Engineer: What is the target, and where is the site?

Analyst: It is eukaryotic translation initiation factor 4E from a viral metagenome, a member of the family that recognizes the mRNA cap. The site spans several strands, nearby loops and part of a tail rich in glycine and arginine.

Engineer: The target sequence is: MADTTQFKGIWTLWYFNPKKTDWSLTNYEKVADITNADQFWTIIRAIPKDAIECGYFFFMRKGVRPIWEVPENEHGGSWSKKIATKDIHEIALDLMVHAATEAILTSRGETFVGVSTSPKGDFNIVKLWNTNTSMNSRALLNTEMKMTITDDVVYTPHNKRGAGGGGGGGASSYRGGGGGYRGGRR

The starting 69-residue minibinder is: MSFYGLENFSYENHLRILKNGIFETDEELTEEEVEEITEEDIKEAADYFEVSEDVIRYAVEKVLEKLRQ

Modelled complex:
């Protein structure tokens, strides 16, 4: 059978090189528009494991820019989870499969717009983006994904409407924890 | 209009913001630890989550309110 499973929508894979300091949209590389499972796996197999571990990736519905302060994202937010670097390749691929098959949310799936991964050194931050901050419960997330829905899953809104707020998809000034625990700033 | 619906977020979500964005711990936080959060901590957590500092400040307020009960 030569038929390829078509996704219900078109998905754009974006890359941002972590060595860049300017988070303007011109520095985001559109890797591909993806419409079916064959395209998805062809593109994903071509991405080295260490590229996902060390770079910024965004798997967004076509037409949704990977920038949180743009009109299509500014009223939304995301569920974030810290994922160990050794696991991010497997987790990211599984999340992208669930995104493409409309299976990230158990209800209100139309509010879901994309997945991002951000390298933070010894771990990555995964974000599951939606367009409606009132739909912020962890109970909306599919529990059959390889990413477990634990107490470290946090929902945060994007910026205030219309403000020149912080950079979308890009700020990474954070205290990465290498092989260490940093509790209590002790 | 509410600030992106922050009033509808659970206490546990605000607590997770601080535990993951500032303290990097799964341990319970003390009132003293939360009171000692600095402006730099808030900025760094906001950068980490890629959100407005107001989101972090709101979480600090809600956690302090609870701990002081």
């Amino acid at each position: 059978m030569a038929d390829t499973t078509q996704f219900k929508g078109i998905w754009t894979l974006w890359y941002f090189n972590p060595k860049k300091t300017d988070w303007s949209l011109t520095n985001y590389e559109k890797v591909a528009d993806i419409t079916n499972a064959d395209q998805f796996w062809t593109i994903i197999r071509a991405i080295p494991k260490d590229a996902i571990e060390c770079g910024y990736f965004f798997f967004m519905r076509k037409g949704v820019r990977p920038i949180w302060e743009v009109p299509e994202n500014e009223h939304g937010g995301s569920w974030s989870k810290k994922i160990a670097t050794k696991d991010i390749h497997e987790i990211a691929l599984d999340l992208m499969v669930h995104a493409a098959t409309e299976a990230i949310l158990t209800s209100r799936g139309e509010t879901f717009v994309g997945v991002s991964t951000s390298p933070k050194g010894d771990f990555n931050i995964v974000k599951l983006w939606n367009t409606n901050t009132s739909m912020n419960s962890r109970a909306l997330l599919n529990t059959e994904m390889k990413m477990t829905i634990t107490d470290d899953v946090v929902y945060t809104p994007h910026n205030k409407r219309g403000a020149g707020g912080g950079g979308g998809g890009g700020a990474s000034s954070y205290r990465g924890g290498g092989g260490g625990y940093r509790g209590g700033r002790r | 209009m509410s600030f992106y619906g922050l009033e509808n977020f659970s206490y546990e979500n605000h607590l997770r913001i601080l535990k993951n964005g500032i303290f990097e711990t799964d341990e319970e936080l003390t009132e003293e630890e939360v009171e000692e959060i600095t402006e730099e901590d808030i900025k760094e957590a906001a950068d980490y989550f890629e959100v407005s500092e107001d989101v972090i400040r709101y979480a600090v307020e809600k956690v302090l309110e609870k701990l002081r009960q």

What kind of evidence do we have?

Analyst: Every structure is computed, and every binding outcome is inferred from those models rather than measured. Each design is compared with the parent sequence, meaning the best so far.

Engineer: What does E50N do to the binder?

Analyst: It removes a negative charge from a loop. Glu50 has no assignable partner, because the starting binder has no reliable placement on the target. Predicted affinity is lower. The mutant's placement is also uncertain, so contacts offer no explanation.

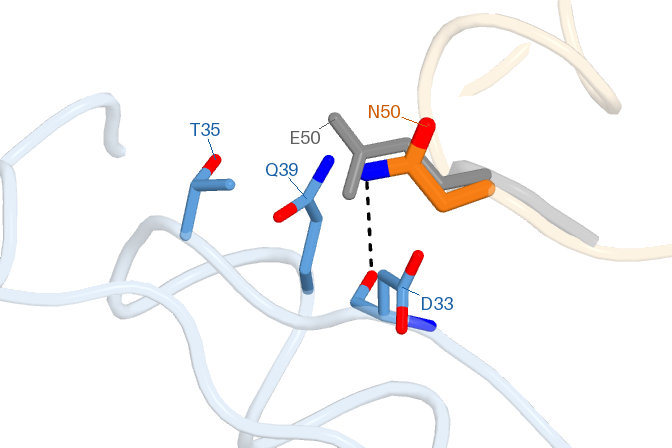
E50N is shown near target Asp33, Thr35 and Gln39, with the old binder laid onto the new pose, the old side chain gray, the new one orange and target residues blue. Each close-up shows one of several predicted models, with close polar atoms joined by dashes; the text follows the consensus of the predictions, so the two can differ.

Engineer: And F49V, in helix 3?

Analyst: A small branched side chain replaces the ring of Phe49, whose partners are likewise unknown. The mutation is disfavored by the calculation, and the binder still lacks a dependable pose.

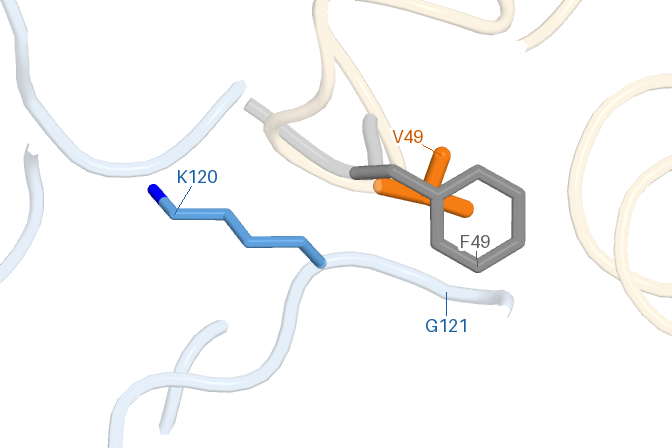
F49V is shown near target Lys120 and Gly121.

Engineer: What about F9R/I22V together?

Analyst: Loop residue Phe9 becomes charged and Ile22 in helix 1 shrinks, neither having known contacts. The pair is predicted to weaken binding. The docking stays unresolved, and the two effects cannot be separated.

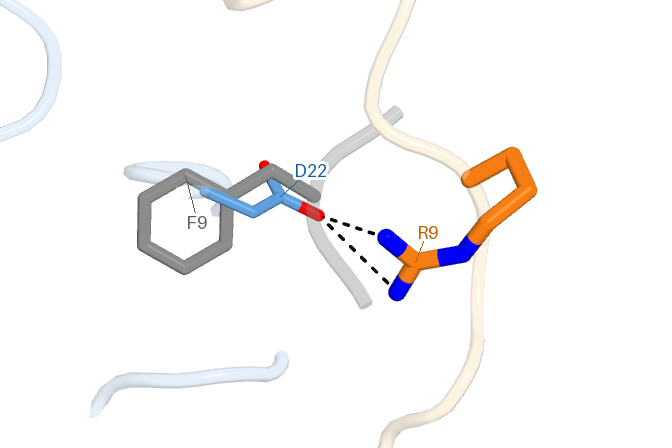
F9R is shown near target Asp22.

Engineer: How does the charge reversal E44K fare?

Analyst: Glu44 lies in helix 3, with no established partner. Predicted affinity decreases. Lysine cannot be placed against the target either, so the cause is open.

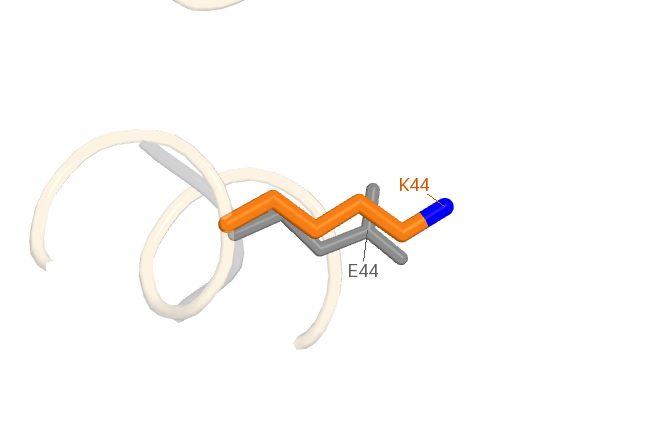
E44K is shown with no target residue close enough to draw.

Engineer: What happens with V51E?

Analyst: An acid replaces a nonpolar loop residue whose contacts are undefined. This design is predicted to bind worse, and its model is too uncertain to say why.

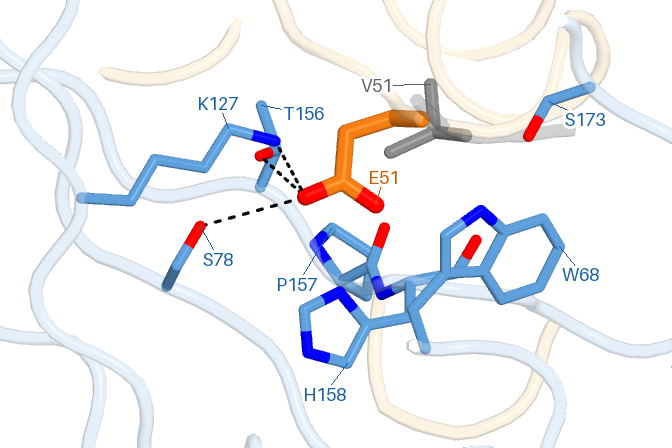
V51E is shown with target residues including Trp68, Lys127, Thr156 and Pro157.

Engineer: And I22A/F23Y?

Analyst: These trim one helix 1 side chain and add a hydroxyl to its neighbor, both without known partners. The calculation disfavors the combination. No trustworthy interface appears, and neither mutation can be singled out.

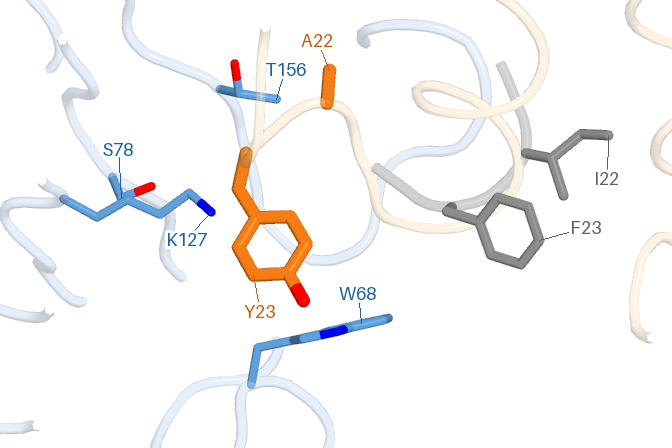
I22A/F23Y is shown near target Trp68, Ser78, Lys127 and Thr156.

Engineer: What does I22P do on its own?

Analyst: It puts proline into helix 1, again at a position with no defined contact. Predicted affinity is lower, and the pose remains doubtful. Proline lacks a backbone NH and may disturb the helix, though that would not account for the other substitutions here.

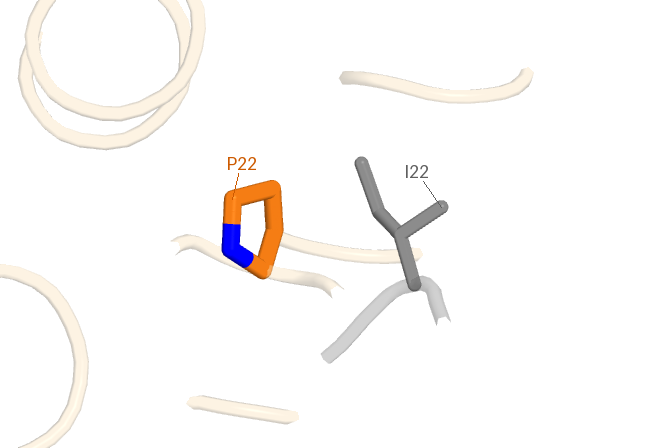
I22P is shown with no target residue within drawing range.

Engineer: How about I22M?

Analyst: Methionine keeps the nonpolar character of Ile22, whose partners are still unknown, but is flexible and unbranched. It is predicted to weaken binding, with no credible pose to explain it. Every design that replaces Ile22 so far falls below the parent sequence.

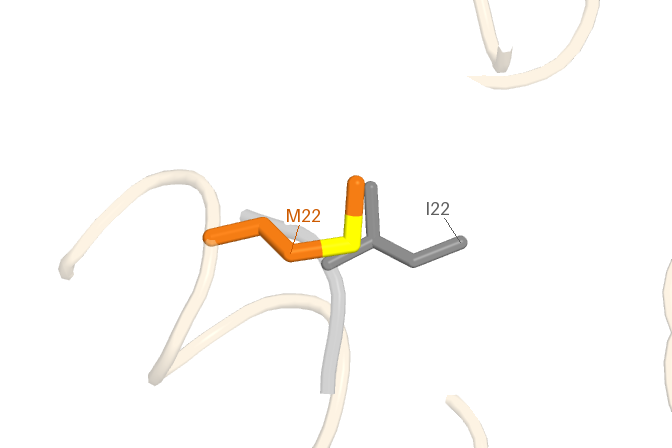
I22M is shown without any nearby target residue.

Engineer: What of L6M/D54Q?

Analyst: Leu6 is in a loop and Asp54, which loses its charge, is in helix 4. Neither has identifiable contacts. Predicted affinity decreases, and the placement is again too unsure to interpret. The starting binder remains the parent sequence.

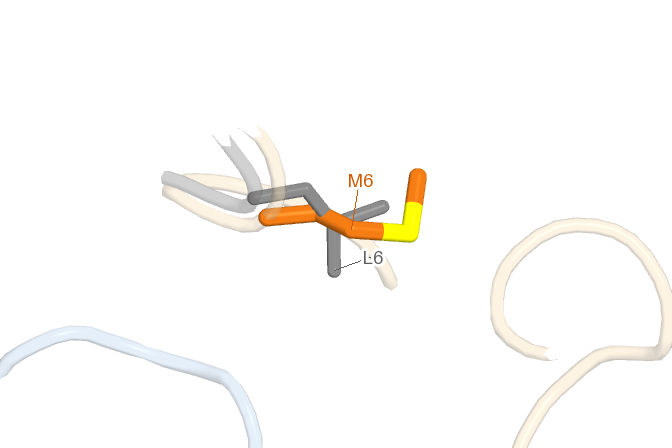
L6M is shown with no target residue near enough to include.

Engineer: How does F3Y/E24D compare?

Analyst: One loop residue gains a hydroxyl and another gets a shorter acidic side chain, with no known partners for Phe3 or Glu24. Predicted affinity is higher, and this becomes the parent sequence. The binder now settles into a defined pose, where Asp24 forms a salt bridge with target Lys82 and Tyr3 just grazes target Lys160. The shorter acid may position its charge better, but the credit belongs to the pair.

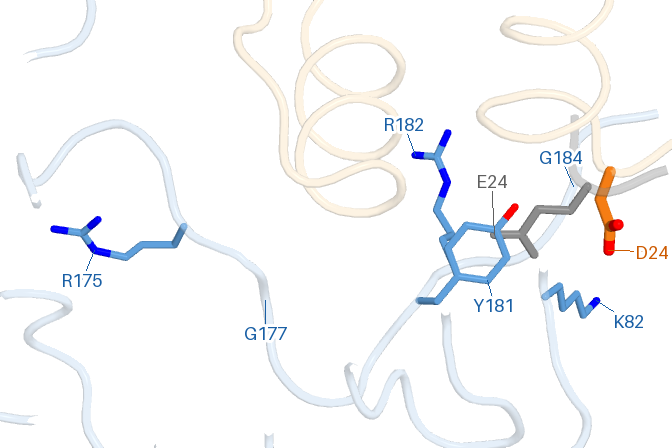
E24D is shown with target residues including Lys82, Tyr181 and Arg182.

Engineer: From that parent sequence, what does V55I do?

Analyst: Val55 in helix 4 rests against target Pro157 and Asn159, and isoleucine adds one carbon. The design is predicted to bind worse. The pose becomes unreliable, perhaps because this spot has little room for a larger side chain.

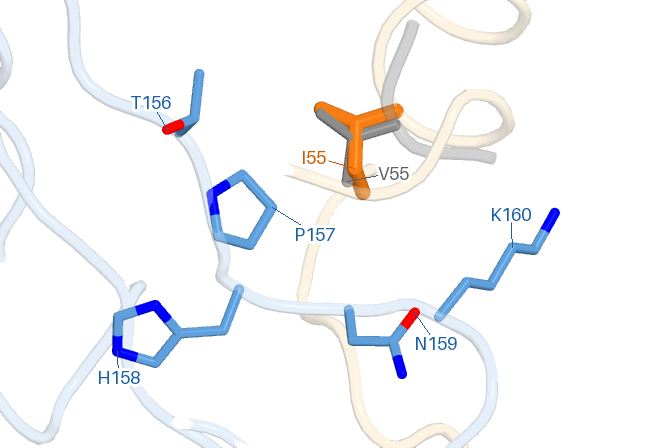
V55I is shown beside the target stretch from Thr156 to Lys160.

Engineer: And E40I?

Analyst: Glu40 in helix 3 has no consistent contact with the target. Predicted affinity is much lower with isoleucine, and the defined pose is lost. Contacts don't explain this. The acid might complement the target's positive tail from a distance, or suit the helix better than a branched nonpolar residue.

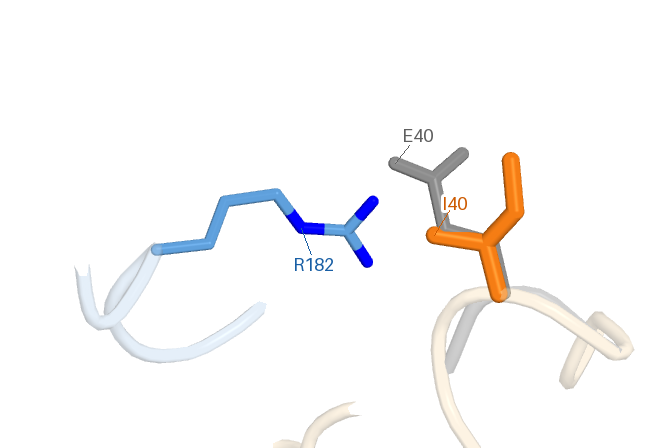
E40I is shown near target Arg182, with the variant laid onto the parent sequence's pose.

Engineer: What about A46F?

Analyst: Ala46, also in helix 3, only brushes target Tyr174. Phenylalanine is strongly disfavored by the calculation, and the binder can no longer be placed with confidence. The ring may be too bulky to fit where a methyl group sits.

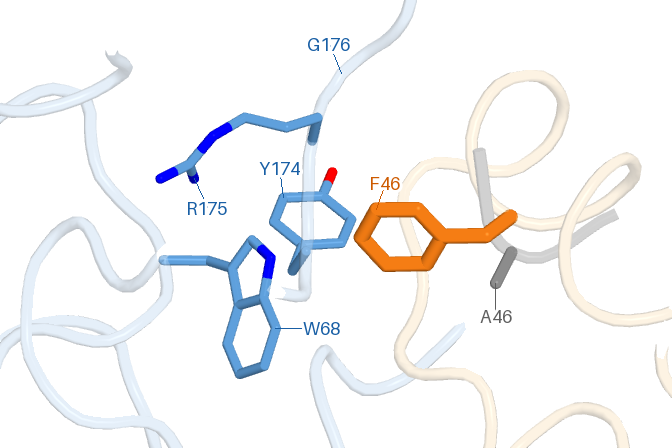
A46F is shown near target Trp68, Tyr174 and Arg175, with the variant laid onto the parent sequence's pose.

Engineer: What does F9L do?

Analyst: In the parent sequence, Phe9 lies against target Asn136, Tyr155 and Pro157. Predicted affinity increases greatly, so F9L is carried forward. Leu9 keeps the same partners, and binder Val55 now also reaches target Thr156. Binder Asn20 and Ser52 lose contact with target Val154 and Trp68, respectively, and binder Asp54 loses a hydrogen bond to the backbone of target Lys160. Those shifts don't explain so large a gain, but leucine may fit the patch more comfortably than a rigid ring.

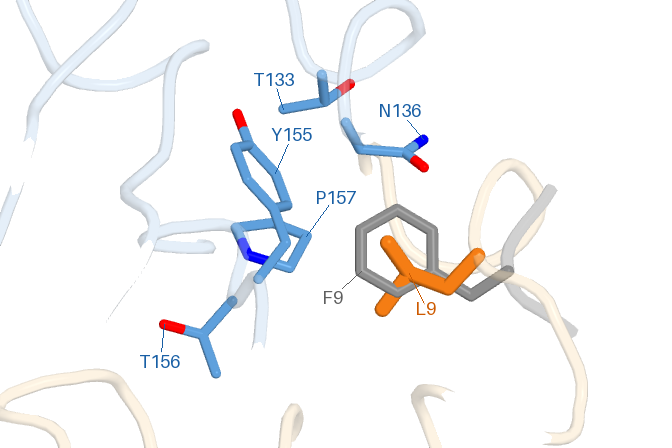
F9L is shown with target Thr133, Asn136, Tyr155, Thr156 and Pro157.

Engineer: How does R16I/F23G fare?

Analyst: Both are in helix 1. Arg16 makes a salt bridge with target Asp151, hydrogen-bonds to its backbone, and touches target Asp152 and Val154. Phe23 leans on target Arg185. The pair is predicted to weaken binding sharply. Ile16 keeps only a packing contact with Asp151, and Gly23 has no steady partner. The pose shifts, and binder Val51 and Ser52 lose their hold on target His158. Lost charge pairing, lost aromatic contact or glycine loosening the helix could each contribute.

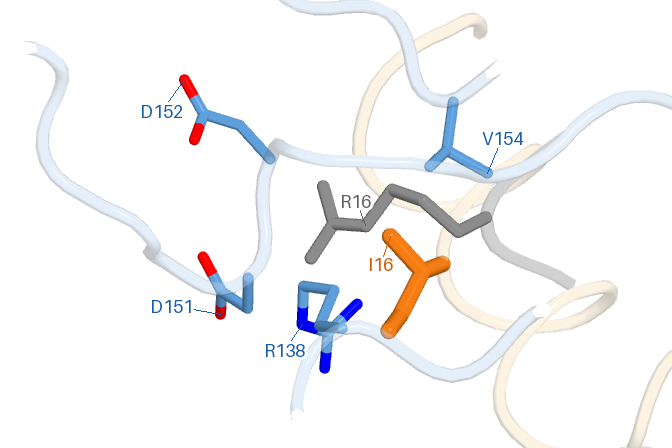
R16I is shown with target Arg138, Asp151, Asp152 and Val154.

Engineer: And D24K?

Analyst: It reverses the charge of Asp24, which is paired with target Lys82. Predicted affinity decreases steeply, and no dependable pose remains. Lysine facing lysine probably turns attraction into repulsion. Charge cannot be everything, though, since the starting binder has glutamate here and also lacks a clear pose.

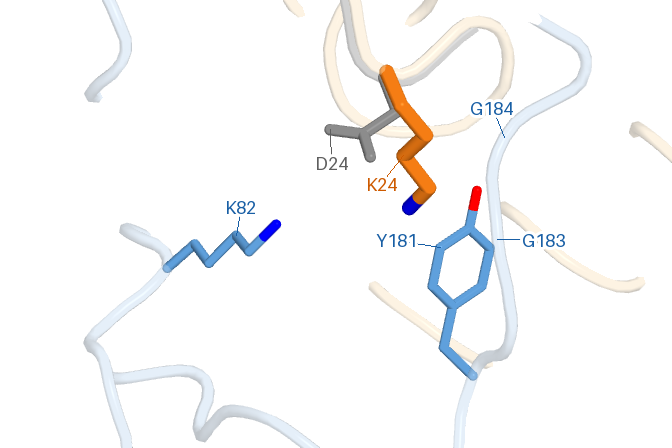
D24K is shown near target Lys82 and Tyr181, with the variant laid onto the parent sequence's pose.

Engineer: What happens with G21L?

Analyst: Gly21 in helix 1 has no side chain and no lasting target contact. Leucine is favored by the calculation and is kept. The pose shifts so that binder Leu21 and Ile17 both meet target Val154, while binder Asn20 reaches target Asp152. Binder Arg16 gives up its salt bridge and hydrogen bond with target Asp151 and comes close to the like charge of target Arg138. The added nonpolar contact, and perhaps a steadier helix, seem to outweigh those costs.

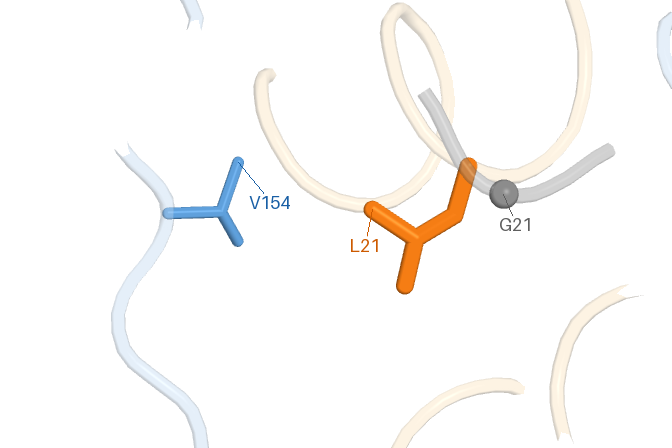
G21L is shown beside target Val154.

Engineer: Which design is best overall?

Analyst: The one carrying F3Y/F9L/G21L/E24D. It is predicted to bind far better than the starting binder, and its interface is modelled with confidence.

Its sequence is: MSYYGLENLSYENHLRILKNLIFDTDEELTEEEVEEITEEDIKEAADYFEVSEDVIRYAVEKVLEKLRQ

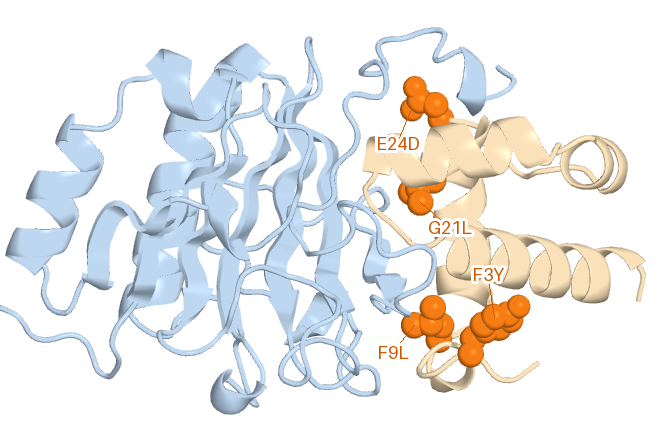
The final complex is shown with the target pale blue, the binder pale orange and the side chains that differ from the start as orange spheres.

Engineer: So what does this target want from a binder?

Analyst: The predictions favor nonpolar side chains of the right size along the target strand from Val154 to Pro157. Binder Leu9, Ile17, Leu21 and Val55 cover that stretch, with the clearest support for leucine at positions 9 and 21. Binder Tyr48 and Phe49 add aromatic contact with target Lys82 and Ile125, and binder Ile22 and Phe23 lie against target Arg185.

They also favor acids facing the target's positive residues. Binder Asp24 pairs with target Lys82, Glu50 with Lys120, and Asp54 with Arg161. In the target's tail, Arg182 meets binder Glu44, Arg185 meets Asp41, and Arg186 meets Glu27 and Glu33. That tail may be flexible, and most of these pairings are not tested by mutation in a defined pose.

The calculations argue against a positive charge at binder position 24, extra bulk at 46 or 55, isoleucine in place of Glu40, and stripping Arg16 and Phe23 together.